# Substitutions in a minibinder against a MazG-like protein

Our target is a MazG-like family protein from Bacillota.

Target sequence: MQGPELDIARNIKAIEWLKTELTSSLAGLFKALFKGNTEGVMEALAVIVINSFLLAKRLGISYGRLELAIHNKMTGLLREKHPLEEWYGDLSSLREYTEIKRGD

Starting minibinder: NDFDDPTTPDGIENQIRRAGMRKLVGRLDELQAELAELRNAWWDMPLDASDGAVRESIRKMDTTMAKILGTVAPLAPGLAEEAAAKARVAARN

In silico complex, binder last:
């Protein structure tokens, strides 16, 4: 197998691998929530976030484009009276946190 | 405590719900182990494997992932019912 065919094959392998990891992490999240295992919840959430960015990259979405999409989505949700924003301001604080981390 | 008290209707309901949820967790453990084995076989498959081998491997992973999602789905309402039951016990105390 040569050049472009090898790249396509590796990309397919990575995409299918990431799909299994995301699915397993979702199962891990719900199991940890049932057990009240805070460390397990944190682990599952971290894996989901990491693999979401890796999957986006394998699909041709740069990390920066995904971050912009997340930012735009948060802005859109703020216009829709998001319930966690109404009760806690959580969406505003998350957006501010991510802007500070990027140097915005 | 009152949440688990088998002498009350609420305590019995909570014990039954938790037993069902533990069964679902056990099923997820089995399915995750199965998926990890399928994932490892997929990763180890030669890059020039036949189309048949590739499609069969993907089919197996897809089937197991669907089973996982179907097993996770009933956990969500079970968790919500458990939170509500705990709130009712706290309000009585």
């Amino acid at each position: 197998m040569q050049g472009p065919e090898l790249d396509i094959a590796r990309n397919i392998k990575a995409i299918e691998w990431l799909k299994t990891e995301l699915t397993s992490s979702l199962a891990g999240l719900f199991k940890a929530l049932f057990k009240g295992n805070t460390e397990g919840v944190m682990e599952a959430l971290a894996v989901i976030v990491i693999n979401s960015f890796l999957l986006a990259k394998r699909l041709g979405i740069s990390y920066g484009r995904l971050e912009l999409a997340i930012h735009n989505k948060m802005t859109g949700l703020l216009r829709e009276k998001h319930p966690l924003e109404e009760w806690y301001g959580d969406l505003s604080s998350l957006r501010e946190y991510t802007e500070i981390k990027r140097g915005d | 405590n009152d949440f688990d008290d088998p002498t009350t209707p609420d305590g019995i309901e909570n014990q039954i719900r938790r037993a069902g949820m533990r069964k679902l967790v056990g099923r997820l453990d089995e399915l995750q182990a199965e998926l990890a084995e399928l994932r490892n076989a997929w990763w180890d498959m030669p890059l020039d494997a036949s189309d048949g081998a590739v499609r069969e491997s993907i089919r197996k992973m897809d089937t197991t992932m669907a089973k996982i999602l179907g097993t996770v789905a009933p956990l969500a309402p079970g968790l919500a019912e458990e939170a509500a039951a705990k709130a009712r016990v706290a309000a009585r105390n």

Nothing here is measured in a lab: every structure and every outcome is a computed prediction.

## p.Val72Tyr

If we make p.Val72Tyr in the starting binder, our first incumbent, binding is predicted to be severely compromised. Val72, on the binder's second helix, rests against the target's Ala27 and Phe30. With tyrosine there, no reliable complex emerges, perhaps because the large ring cannot fit a space suited to valine.

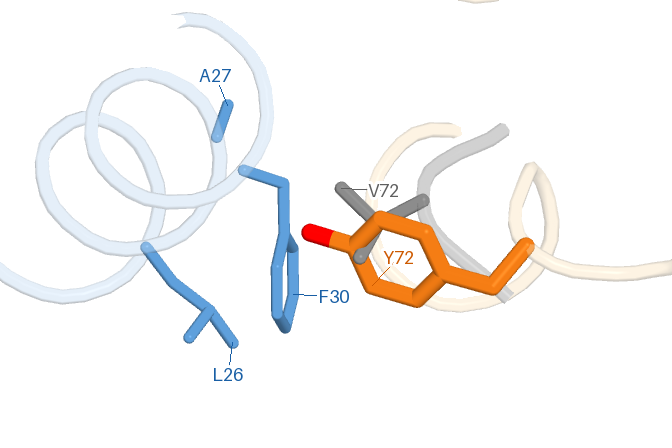
Here is p.Val72Tyr, old side chain in gray and new in orange, with the target's Leu26, Ala27 and Phe30 in blue. In every panel, a dashed line is a polar contact in that particular model; the text counts only contacts that most of the models share.

## p.Arg18Met

Now we change the binder by p.Arg18Met, and the expected result is impaired binding. Arg18, on the first helix, lies against the target's Phe34, and so does methionine. The positive charge goes, but the contacts themselves offer no explanation.

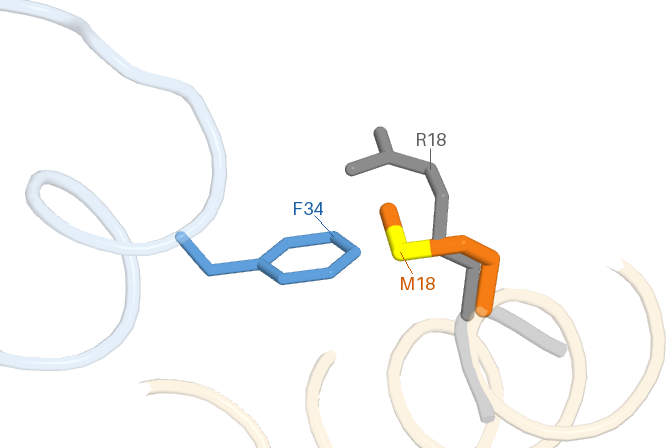
This is p.Arg18Met with the target's Phe34.

## p.Leu28Tyr

Next comes p.Leu28Tyr: probably a much worse binder. Leu28, also on the first helix, meets the target's Ala27 and Lys31. The mutant has no dependable placement, which suggests that tyrosine is a poor substitute for leucine's flexible, nonpolar shape.

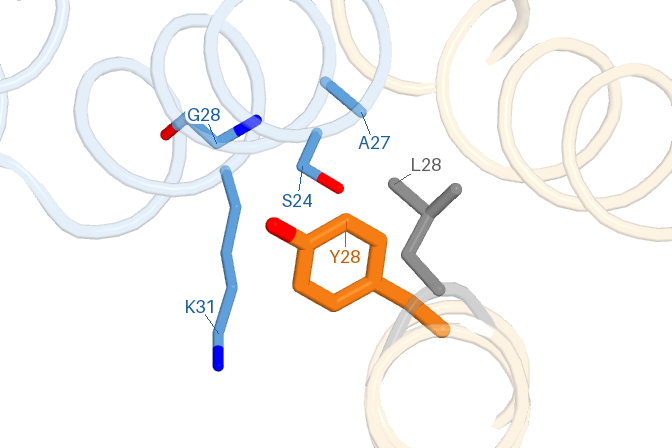
We see p.Leu28Tyr with the target's Ser24, Ala27, Gly28 and Lys31.

## p.Ile68Ala

The predicted grip of the p.Ile68Ala mutant loosens sharply. Ile68 reaches from the second helix to the target's Thr23, and with alanine the binding arrangement becomes uncertain. Trimming the side chain plausibly leaves a gap at the interface or between the binder's helices.

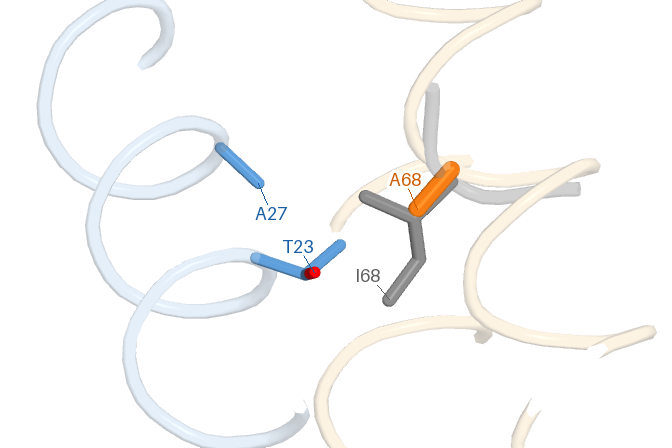
Here p.Ile68Ala appears with the target's Thr23 and Ala27.

## p.Trp42Tyr

For p.Trp42Tyr, we get a large loss of predicted affinity. Trp42, late in the first helix, covers the target's Ile12, Lys13 and Glu16 and hydrogen-bonds to the backbone of Lys13. Tyrosine gives no trustworthy complex. Being aromatic is apparently not enough: tryptophan's broad surface and ring NH may both matter.

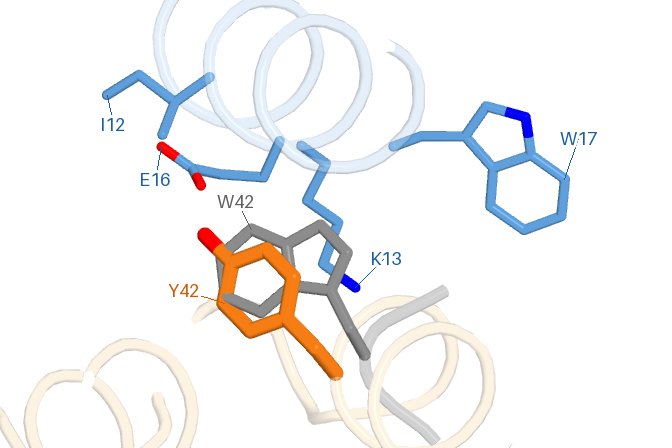
This is p.Trp42Tyr with the target's Ile12, Lys13, Glu16 and Trp17.

## p.Arg18Val

Should we make p.Arg18Val, binding would probably suffer badly. Where the binder's arginine lies against the target's Phe34, valine only grazes it. Valine's branching also sits poorly in helices, which may contribute. Lost contact cannot be the whole story, since methionine keeps it and still falls behind.

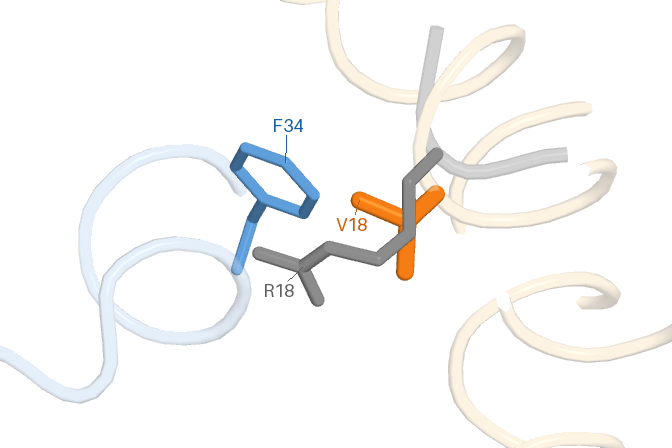
We see p.Arg18Val with the target's Phe34.

## p.Leu28Glu/p.Asp44Tyr

We alter the binder by p.Leu28Glu/p.Asp44Tyr, and a severe impairment is predicted. In the incumbent, Leu28 contacts the target's Ala27 and Lys31, while Asp44, at the end of the first helix, only brushes the target's Lys13. One substitution adds a charge and the other swaps a charge for a ring. The mutant cannot be placed with confidence, and this pair alone cannot tell us which is responsible.

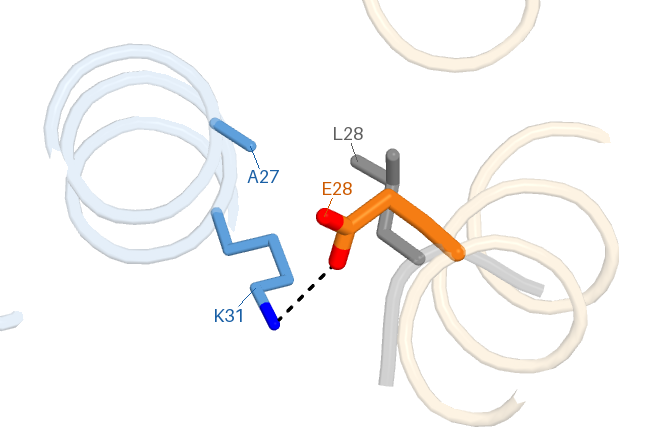
Here is p.Leu28Glu with the target's Ala27 and Lys31.

## p.Leu28Phe/p.Ala76Leu

Our reading of p.Leu28Phe/p.Ala76Leu is that it probably binds far worse. Both substitutions add bulk, one at the target's Ala27 and Lys31, the other where Ala76 of the second helix meets the target's Phe30. No convincing complex forms. Crowding is a reasonable guess, though we cannot assign it to either site.

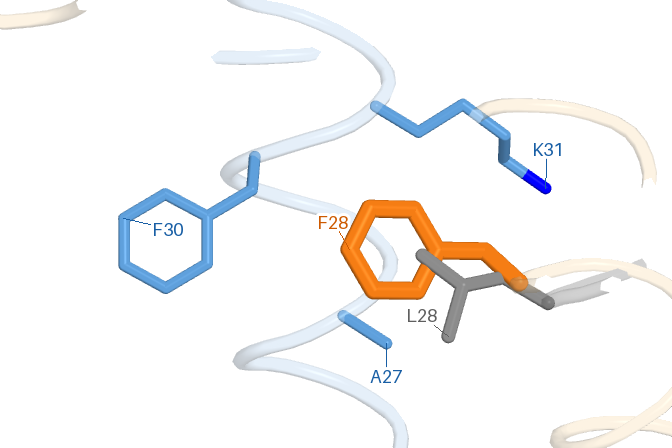
This is p.Leu28Phe with the target's Ala27, Phe30 and Lys31.

## p.Leu47Val/p.Ile68Met

With p.Leu47Val/p.Ile68Met, the modelled hold on the target slackens. From the loop between the binder's helices, Leu47 touches the target's Met1, Leu6, Ala9, Arg10 and Lys13; the shorter valine keeps only Met1. Met68, meanwhile, retains the target's Thr23 and adds Ser24. The shrunken loop contact is a plausible culprit, but neither substitution is tested alone.

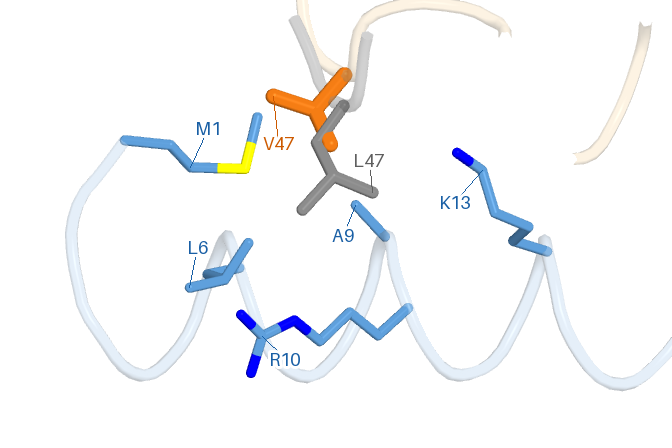
We see p.Leu47Val with the target's Met1, Leu6, Ala9, Arg10 and Lys13.

## p.Gly20Pro/p.Pro74Lys

The mutant p.Gly20Pro/p.Pro74Lys brings a gain in predicted affinity. Neither position, in the first and second helix respectively, steadily touches the target before or after. Elsewhere, the binder's Arg18 gains a hydrogen bond to the backbone of the target's Phe34, and its Leu28 loses the target's Ala27.

Proline restricts the backbone, so adding one and removing another may adjust how the helices sit. We cannot divide the credit, and we carry both substitutions forward in the new incumbent.

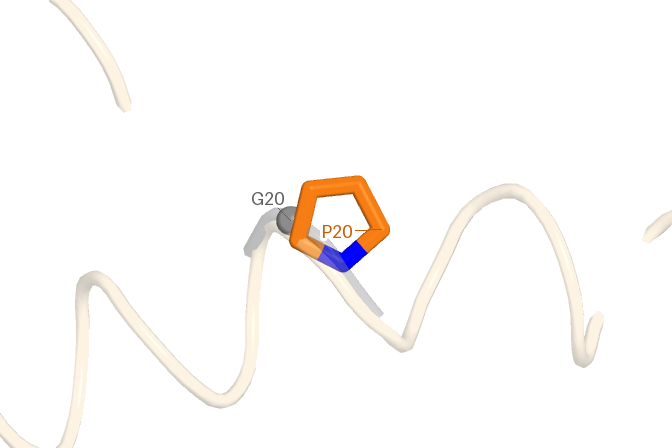
Here is p.Gly20Pro, with no target residue near enough to draw.

## p.Val25Ser

If p.Val25Ser goes into this incumbent, binding is expected to weaken drastically. Val25, on the first helix, nestles against the target's Lys31 and Phe34. With serine, the complex is no longer well defined. A small polar group is presumably a poor partner for an aromatic ring and lysine's hydrocarbon stem.

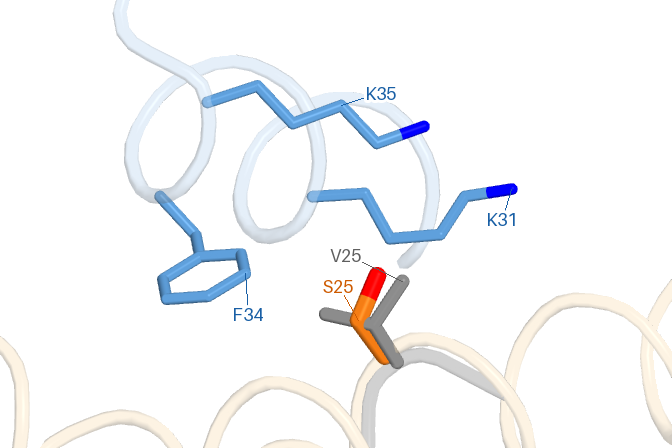
This is p.Val25Ser with the target's Lys31, Phe34 and Lys35.

## p.Leu35Met/p.Ala76Val

We change the binder by p.Leu35Met/p.Ala76Val, and predicted binding falls steeply. Leu35, on the first helix, contacts the target's Thr20, and Ala76 its Phe30. Both replacements are nonpolar, yet no credible arrangement results. Enlarging Ala76 has now accompanied two large losses, hinting at tight space, but each time another substitution comes along.

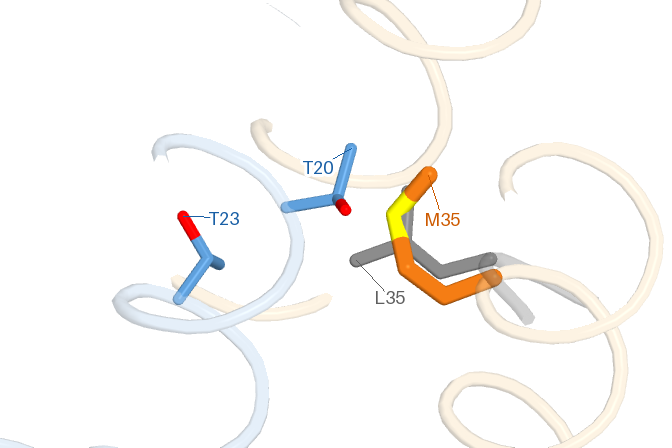
We see p.Leu35Met with the target's Thr20 and Thr23.

## p.Arg18Ser

Now take p.Arg18Ser: probably a neutral change, so we keep the incumbent. Serine gives up arginine's hydrogen bond to the backbone of the target's Phe34 and scarcely reaches that residue. Those contacts therefore look dispensable here. They do not explain why methionine and valine fare worse, though those were tested in the starting binder.

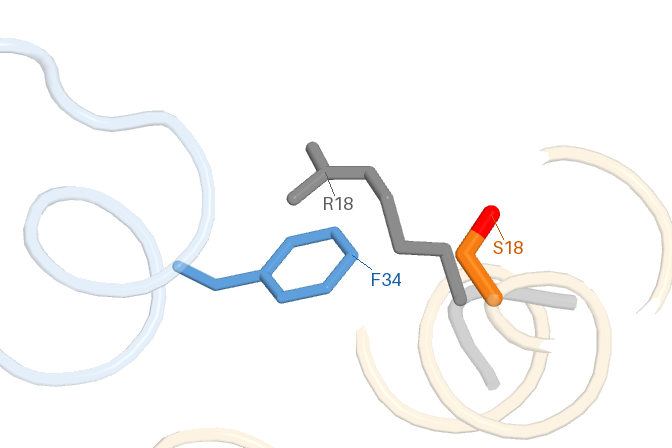
Here is p.Arg18Ser with the target's Phe34.

## p.Leu28Glu

With p.Leu28Glu alone, the computed grip loosens. Leucine now touches only the target's Lys31; glutamate keeps that contact, adds a salt bridge to it and reaches Ala27. The binder's Arg39 also gains hydrogen bonds to the target's Thr20.

However, the binder's Arg18 and Gln32 lose their hydrogen bonds to the target backbone at Phe34 and Ser24, and its Arg22 leaves Phe34. The salt bridge apparently does not pay for replacing leucine and shifting the fit.

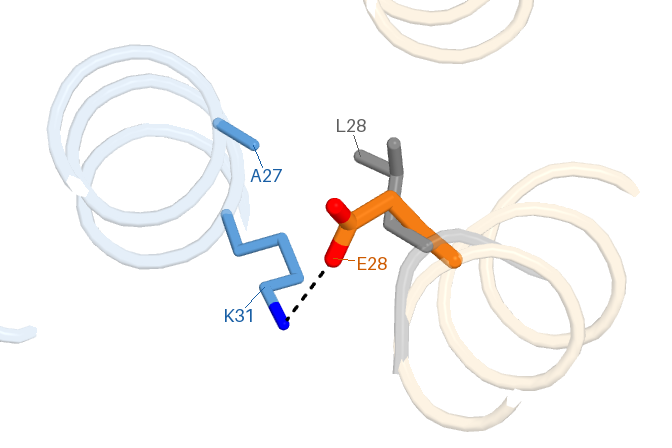
This is p.Leu28Glu with the target's Ala27 and Lys31.

## p.Val25Phe

For p.Val25Phe, predicted affinity drops. Phenylalanine keeps valine's contacts with the target's Lys31 and Phe34 and extends to Lys35. The binder's Glu82 also reaches Phe34, but its Arg18 and Arg22 both lose that residue. The ring may displace its neighbors. Taken with serine, this suggests position 25 needs something nonpolar and compact.

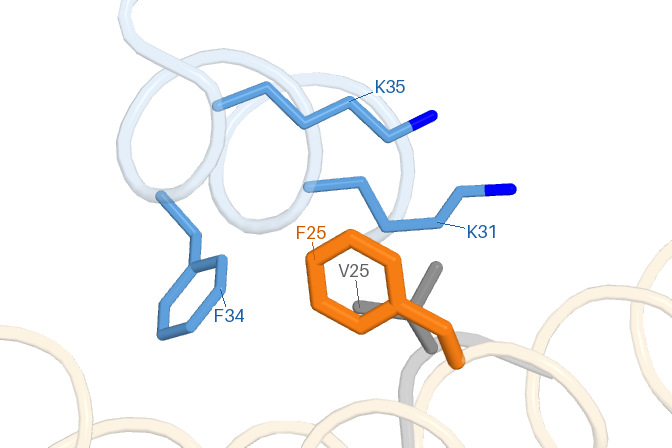
We see p.Val25Phe with the target's Lys31, Phe34 and Lys35.

## p.Leu28Gln

Were we to make p.Leu28Gln, binding would probably be compromised. Glutamine trades leucine's contact with the target's Lys31 for one with Ala27. As with glutamate, the binder's Arg39 gains hydrogen bonds to the target's Thr20, while its Arg18 loses the hydrogen bond to Phe34 and its Arg22 the contact. Since a neutral side chain also loses, I infer that leucine's shape and nonpolar character matter, beyond any question of charge.

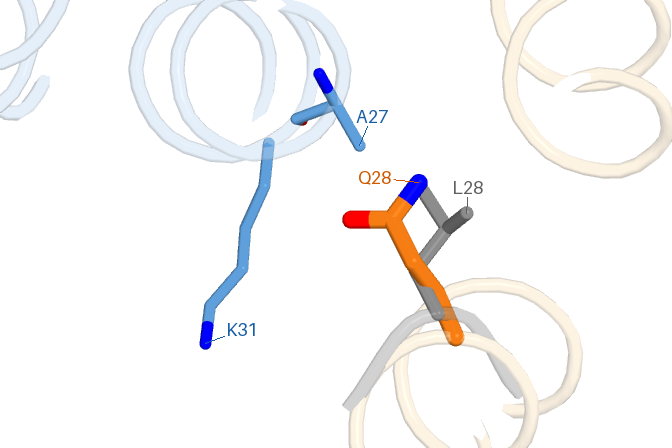
Here is p.Leu28Gln with the target's Ala27 and Lys31.

## p.Asp44Asn

We change the binder by p.Asp44Asn, and what follows is enhanced predicted binding. Asparagine, like aspartate, only skims the target's Lys13. The difference appears at the binder's Arg39, which gains a hydrogen bond to the target's Thr20 and packing against Glu21.

Removing a negative charge may help the helix end or free the arginine, but the Thr20 bond also appears in losing mutants, so it is no sufficient explanation. This mutant becomes the incumbent.

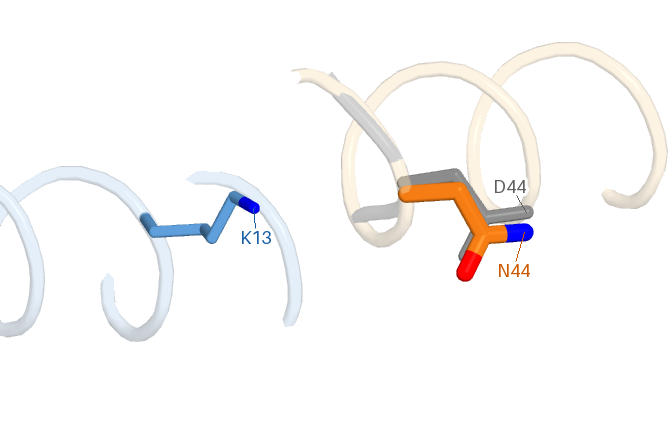
This is p.Asp44Asn with the target's Lys13.

## p.Leu69Phe

Then we have p.Leu69Phe: in all likelihood a much poorer binder. Leu69, on the second helix, contacts the target's Thr23. Phenylalanine keeps that and adds Leu26, and the binder's Leu35 now reaches Thr23 too. These extra contacts do not account for the loss; the ring might strain the fit.

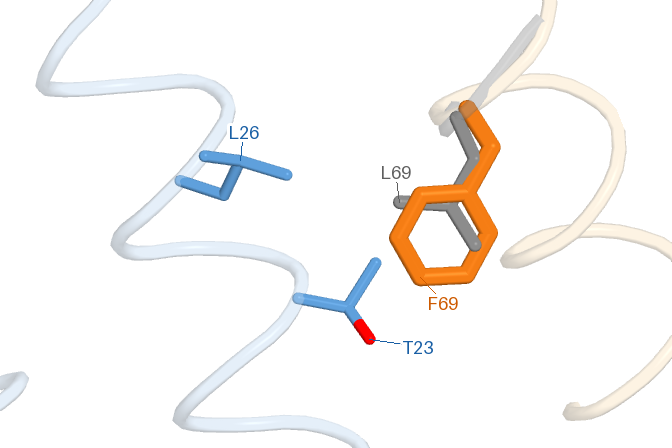
We see p.Leu69Phe with the target's Thr23 and Leu26.

## p.Pro77Lys

The predicted grip of the p.Pro77Lys mutant tightens. Position 77, in the second helix, has no lasting target contact with either residue. Around it, the binder's Leu75 gains the target's Phe34 and its Leu28 regains Ala27, while its Leu79 gives up Phe30 and Leu33. Lysine restores the backbone NH that proline lacks, which may let the helix settle differently. We keep this substitution.

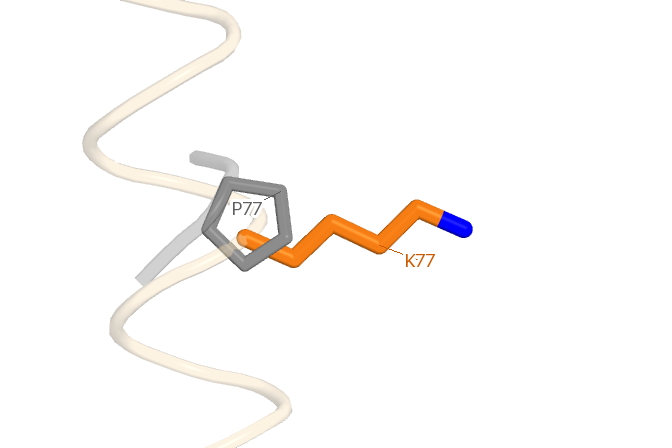
Here is p.Pro77Lys, with no target residue close enough to show.

## What this target wants from a binder

The best design overall carries p.Gly20Pro/p.Asp44Asn/p.Pro74Lys/p.Pro77Lys. It is predicted to bind far better than the starting binder, with a confidently modelled interface.

Final sequence: NDFDDPTTPDGIENQIRRAPMRKLVGRLDELQAELAELRNAWWNMPLDASDGAVRESIRKMDTTMAKILGTVAKLAKGLAEEAAAKARVAARN

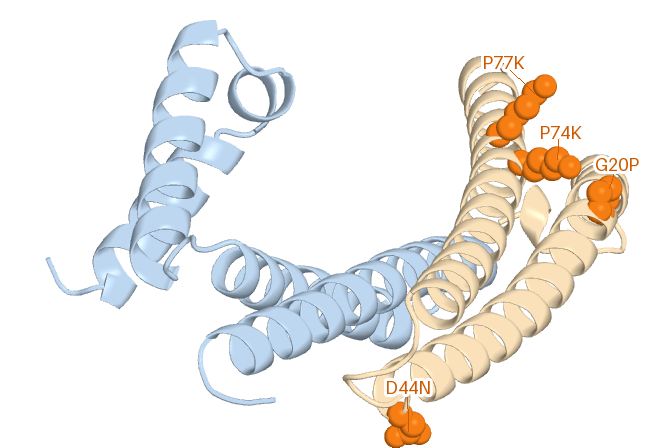
This is the whole final complex, target in pale blue and binder in pale orange, with side chains that differ from the start as orange spheres.

The predictions favor a closely fitted nonpolar surface along the target's helical face. Around the target's Ala27, Phe30, Lys31 and Phe34, that means compact valines at binder positions 25 and 72, leucine at 28 and, less certainly, alanine at 76. Against the target's Thr23, they favor Ile68 and Leu69. Near the target's Lys13, they favor the broad, hydrogen-bonding Trp42 and probably the reach of Leu47.

Polar contacts accompany this packing: binder Asp29 with target Lys31, Gln32 with Ser24 and Lys31, and Arg39 with Thr20 and Glu21. These positions are never substituted, so their importance is untested. Binder position 18 accepts serine in place of arginine, but is predicted to do worse with methionine or valine.

The predictions argue against aromatic rings at binder positions 25, 28, 69 and 72, polar residues at 25 and 28, and smaller side chains at 42 and 68, even when new contacts appear. What they reward here is leaving the central packing residues alone and adjusting positions that hardly meet the target: a neutral amide at 44, lysine for proline at 77, and Pro20 together with Lys74.